# Fitting a nanobody to a MazF toxin

How can a binder cover exposed hydrocarbon while satisfying the polar groups scattered through it? This site mixes leucines and valines with histidines, glutamines and charged side chains. It belongs to the mRNA-degrading endonuclease toxin of a MazEF toxin-antitoxin module from Streptomycetaceae.

Target: MTEIQRGSVWRVPTVGRDRTVLVVQHNAVIKHHPGGVACLIIQEVEDARDTLLTVVIEEPVRGAVMASDGHQFRPLRFEQGKCLGYLSAEDMERVNTALRAALDL

Starting nanobody: QVQLVESGGGSVQAGGSLRLSCAASGYLDPFNPIAWFRQAPGKGDERVAVIMLGVGTTNYADSVKGRFTISQDNAKNTVYLQMNSLKPEDTALYYCASARLIGGRLRVENWGQGTQVTVSS

All structures are computed, and every effect on binding comes from a calculated interface score rather than a measurement. Numbering is sequential along each chain, not by an antibody scheme. Each round alters the running best nanobody, and substitutions carry forward only when they improve on it.

## Round 1

Binder F31, in CDR1, lies against target V24, A38, C39, L40, G70 and H71. What does F31L do?

The variant is expected to be a weaker binder. It has no reliable modelled placement; leucine probably cannot cover this broad patch as a flat ring does.

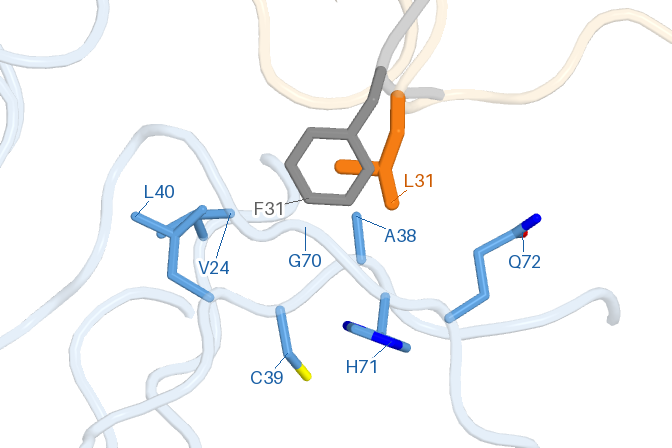
F31L, with the old side chain gray, the new orange, and target residues including V24, A38, L40 and H71 blue. Only one of the repeated predictions is pictured each time, with dashes for its possible hydrogen bonds; the text follows the consensus of the predictions, so the two can differ.

## Round 2

In CDR2, T57 rests on the target's helical L99, R100 and L103. How does T57Y fare?

It is inferior by the score. The binding geometry becomes uncertain, perhaps because tyrosine is too bulky beside the helix.

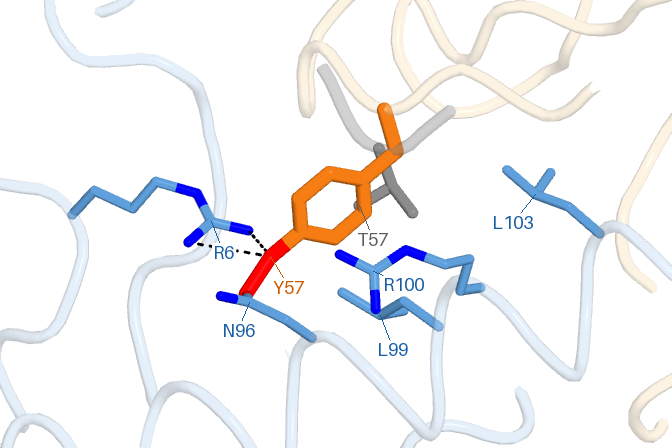
T57Y beside target L99, R100 and L103.

## Round 3

CDR1's Y27 hydrogen-bonds to target Q72, binder P33 meets target L103, and CDR2's G56 has no stable partner. What follows from Y27W, P33L and G56I together?

The score is about level, so the starting design stays. W27 trades the hydrogen bond for packing on target P34 and G35, L33 still meets target L103, and I56 reaches target H26 and V29. CDR3 gains target S68 and D69 but releases L103. Gains and losses may cancel.

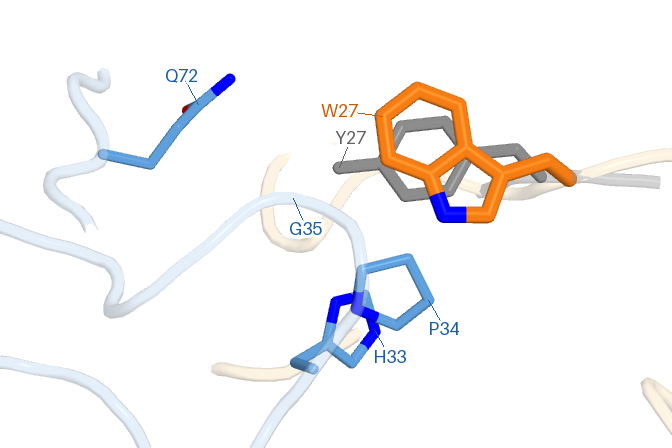
Y27W near target P34, G35 and Q72.

## Round 4

CDR2's G54 shares a backbone hydrogen bond with target H26; binder G56 and CDR3's A99 lack lasting contacts. What about G54M, G56I and A99M?

This design is expected to be a stronger binder and becomes the running best. M54 keeps the bond and adds target Q25 and V29, I56 meets target H26, and M99 finds no partner. CDR3 engages target L105, while links to target C39 and R6 drop away. Added hydrophobic coverage plausibly helps, though no substitution is isolated.

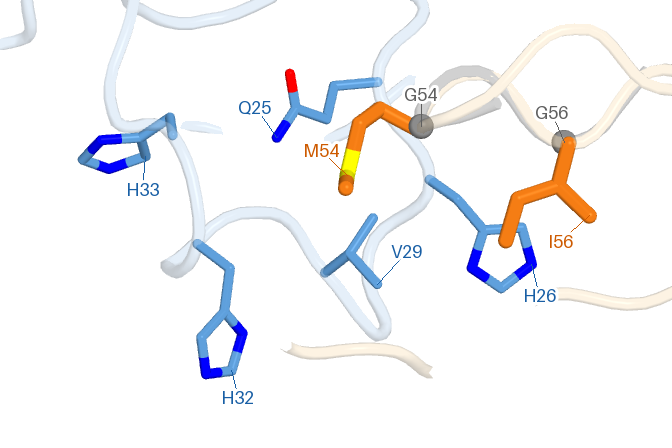
G54M and G56I beside target Q25, H26 and V29.

## Round 5

N32, in CDR1, makes no persistent target contact. Does N32T matter?

By the score, it is inferior. T32 also stays clear of the target, so contacts do not explain the loss.

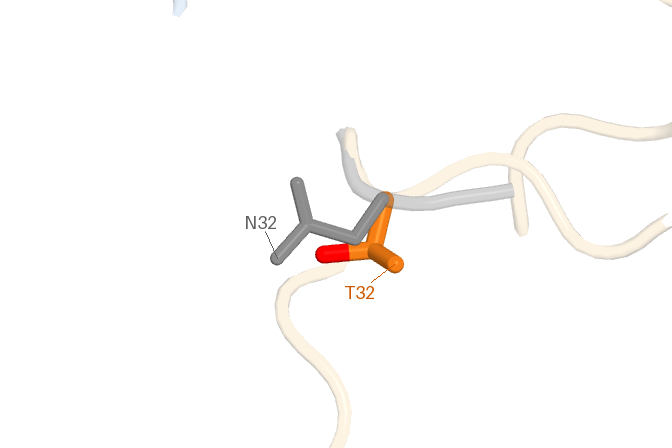
N32T, with no target residue near enough to draw.

## Round 6

Binder P33 sits against target L103. What does P33L do alone?

A weaker binder is expected, and its placement is uncertain. Proline may help shape CDR1, a cost that the accompanying substitutions could have masked in round 3.

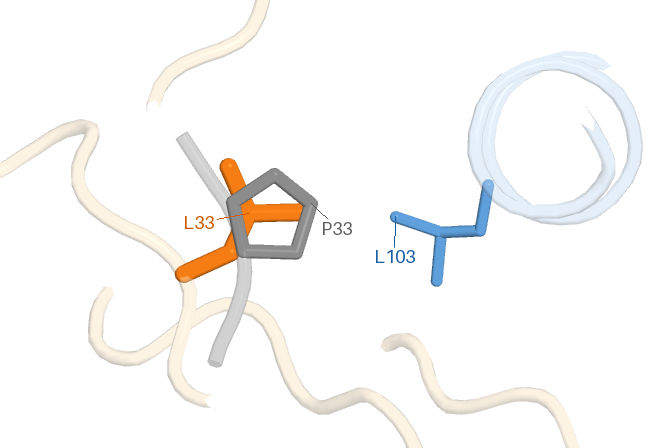
P33L beside target L103.

## Round 7

CDR3's G104 just grazes target L105. What comes of G104S?

The variant is far superior by the score and becomes the running best. S104 still only grazes that leucine, while binder M54 gains target H32. Serine might restrain the loop, but local contacts do not explain so large a gain.

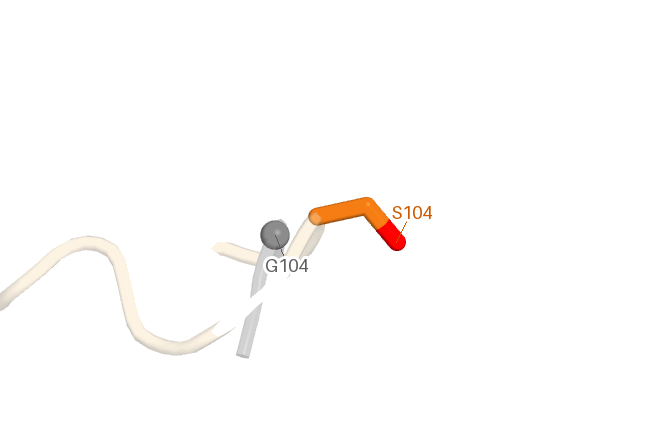
G104S, with no target residue within drawing range.

## Round 8

In the running best, CDR2's V55 touches target V24, and its backbone again hydrogen-bonds to target R6. How does V55E compare?

It is expected to be a much weaker binder. E55 holds no stable contact, and binder M54 loses target Q25, H32 and the H26 bond, although binder L53 and I56 pick up target V24 and R6, respectively. A charge beside hydrophobic surface probably displaces the loop.

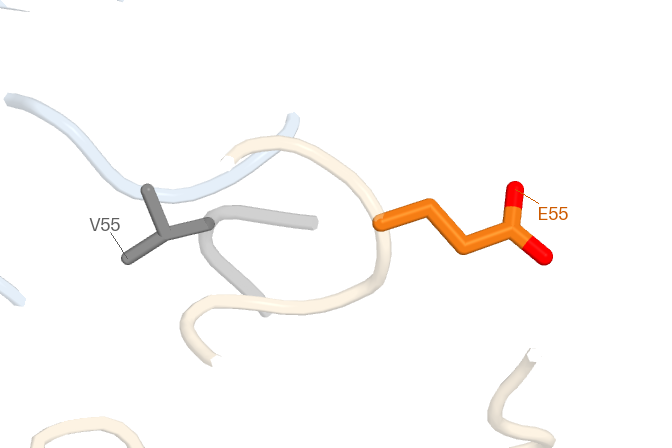
V55E, with the old binder overlaid on the new pose and no target residue near enough to draw.

## Round 9

R107, in CDR3, has no regular partner on the target. What happens with R107I?

The result is far inferior by the score. I107 has no partner either. Binder L101 loses target L105, M54 shifts from target H32 to H33, and F31 regains target C39. Arginine may support CDR3's conformation, acting indirectly.

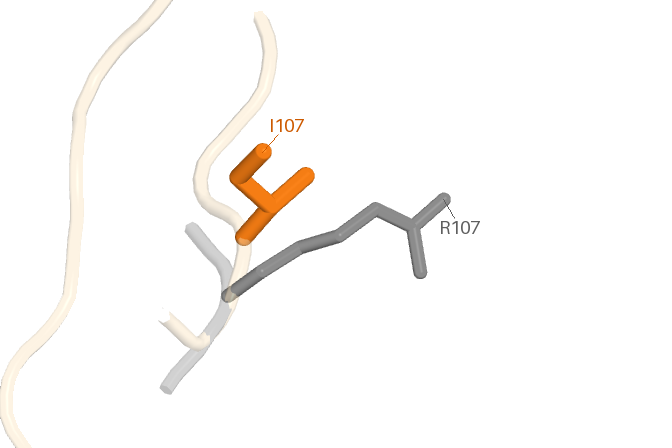
R107I, with no target residue close enough to show.

## Round 10

Binder T57 contacts target L99, R100 and L103. What is the effect of T57I?

The design is expected to be a weaker binder. I57 exchanges target L103 for N96, and binder M54 loses target H32. Taken with tyrosine's result, this suggests that the position suits something small.

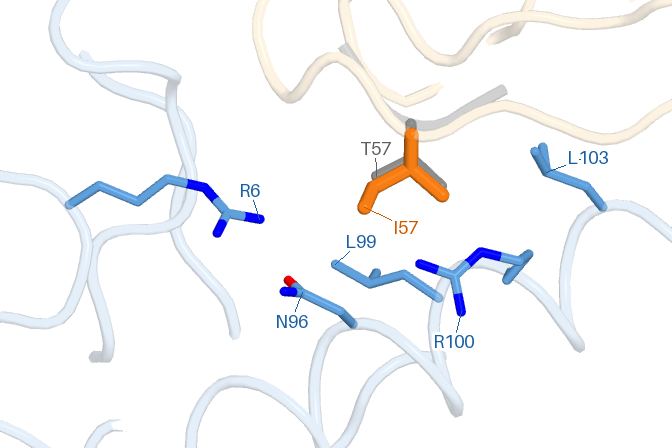
T57I beside target N96, L99, R100 and L103.

## Round 11

Binder Y27 bonds to target Q72, S104 brushes target L105, and R107 lacks a partner. How do Y27W, S104G and R107I fare together?

They are far inferior by the score, and no dependable complex emerges. Undoing round 7 and repeating round 9 could explain this without any contribution from tryptophan.

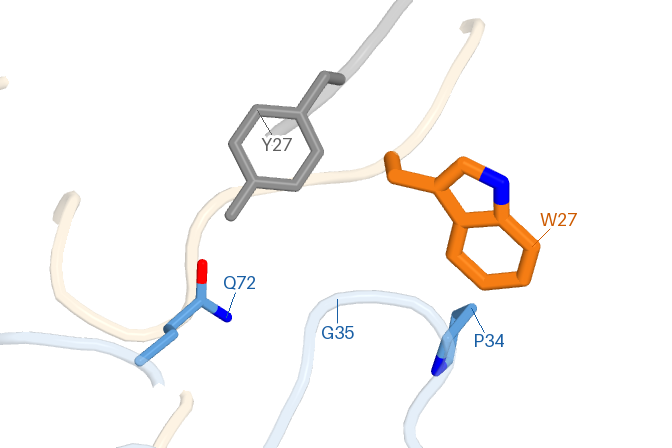
Y27W with target P34, G35 and Q72.

## Round 12

Binder Y27 and S104 have those same contacts, and N32 has no steady one. What about Y27W, N32T and S104G?

A much weaker binder is expected. W27 meets target P34 instead of Q72, T32 and G104 gain nothing, and binder M54 loses target H32. Rounds 5 and 7 suggest that both N32T and S104G contribute.

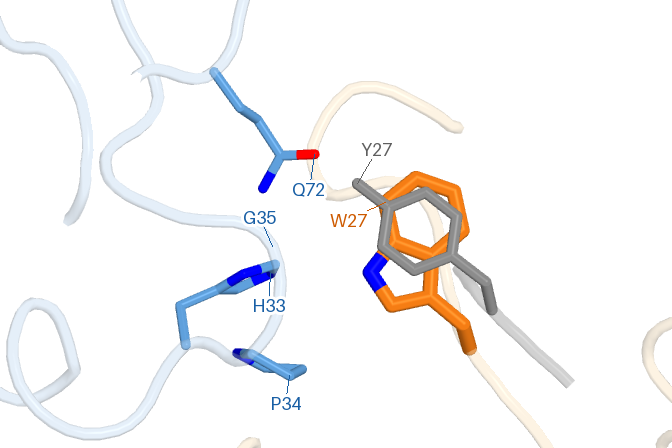
Y27W among target H33, P34, G35 and Q72.

## Round 13

Binder P33 touches target L103, I56 covers target H26 and V29, and S104 skims target L105. Where do P33V, I56G and S104G lead?

By the score, the variant is far inferior, with no trustworthy placement. Lost packing and looser loops are plausible causes, but cannot be separated.

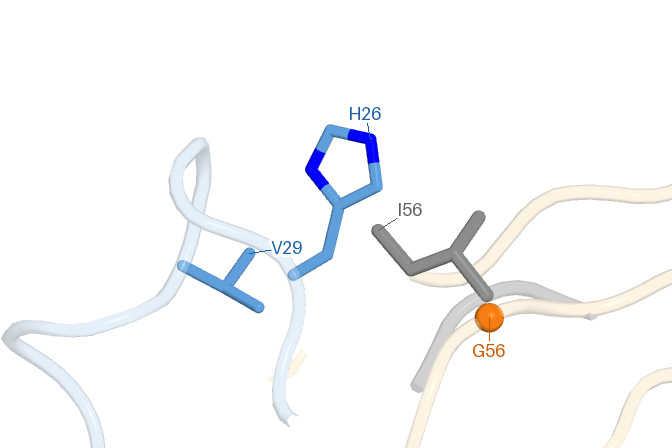
I56G near target H26 and V29, with the variant overlaid on the earlier design's pose.

## Round 14

In CDR1, D29 grazes target Q72 and P30 rests against it; CDR3's R105 brushes target L105. What do D29S, P30V and R105T do?

The combination is expected to be a much weaker binder. S29 and T105 lack stable contacts, and V30 moves to target A38. Binder F31 loses target V24 and A38, and M54 loses target H32. A reshaped CDR1 may be unseating the phenylalanine.

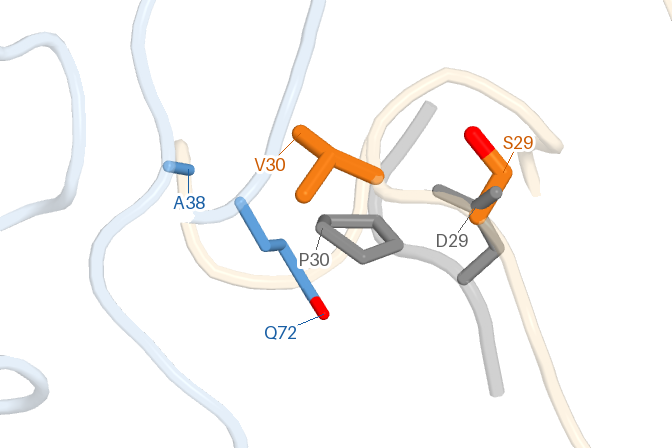
P30V and D29S near target A38 and Q72.

## Round 15

CDR3's L101 lies against target L105, which binder S104 and R105 touch lightly. How do L101K, S104G and R105N compare?

This trio is far inferior by the score, and its pose is unresolved. Placing a charge at a leucine contact may compound the loss of serine.

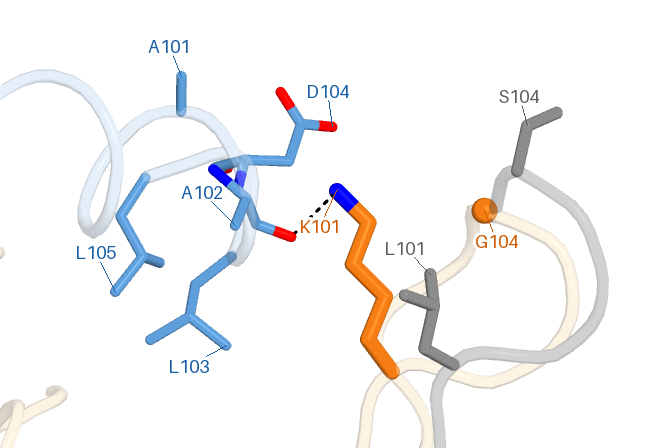
L101K and S104G beside target A101 through L105.

## Round 16

Binder I56 covers target H26 and V29. What does I56W bring?

It is expected to be a stronger binder and becomes the running best. W56 keeps both contacts and adds target A28, though binder F31 loses target V24. The broad indole probably covers this surface more fully.

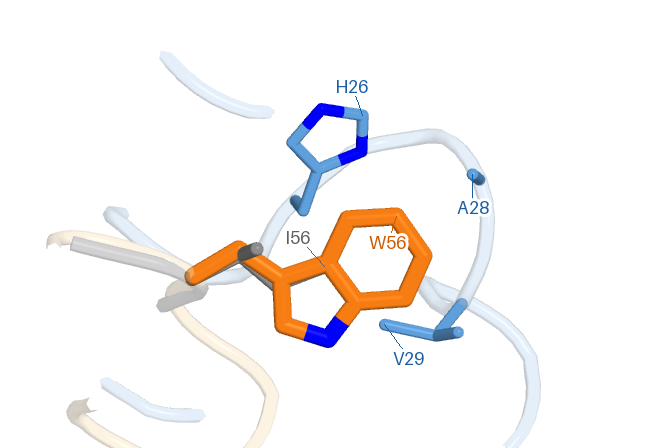
I56W beside target H26, A28 and V29.

## What this target wants

The best design carries G54M, G56W, A99M and G104S, and is far superior to the start by the score, with a confidently modelled interface.

Final nanobody: QVQLVESGGGSVQAGGSLRLSCAASGYLDPFNPIAWFRQAPGKGDERVAVIMLMVWTTNYADSVKGRFTISQDNAKNTVYLQMNSLKPEDTALYYCASMRLIGSRLRVENWGQGTQVTVSS

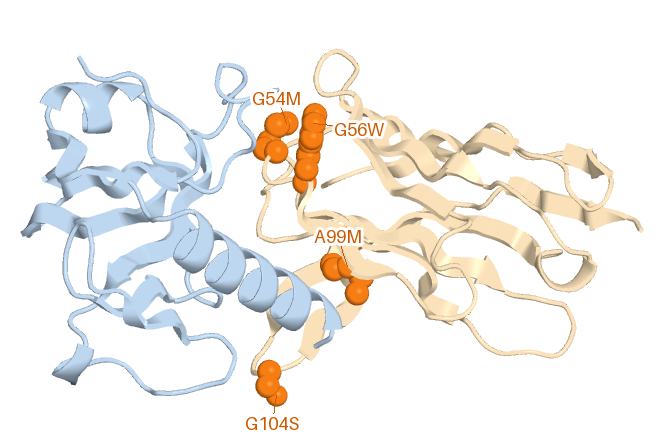
The final complex, with the target pale blue, the binder pale orange and side chains that differ from the start as orange spheres.

The predictions favor an aromatic F31 against target A38, L40, G70 and H71, and a hydrophobic CDR2: M54, V55 and W56 cover target V24, Q25, H26, A28, V29 and H32, with backbone bonds to target H26 and R6. Binder P33, V50, M52, L106 and a small T57 surround target L103, while binder Y27, R47 and N59 supply hydrogen bonds.

They also favor binder N32, S104 and R107, despite little or no direct contact. They disfavor leucine at binder position 31, a negative charge at 55, extra bulk at 57 and replacement of P33.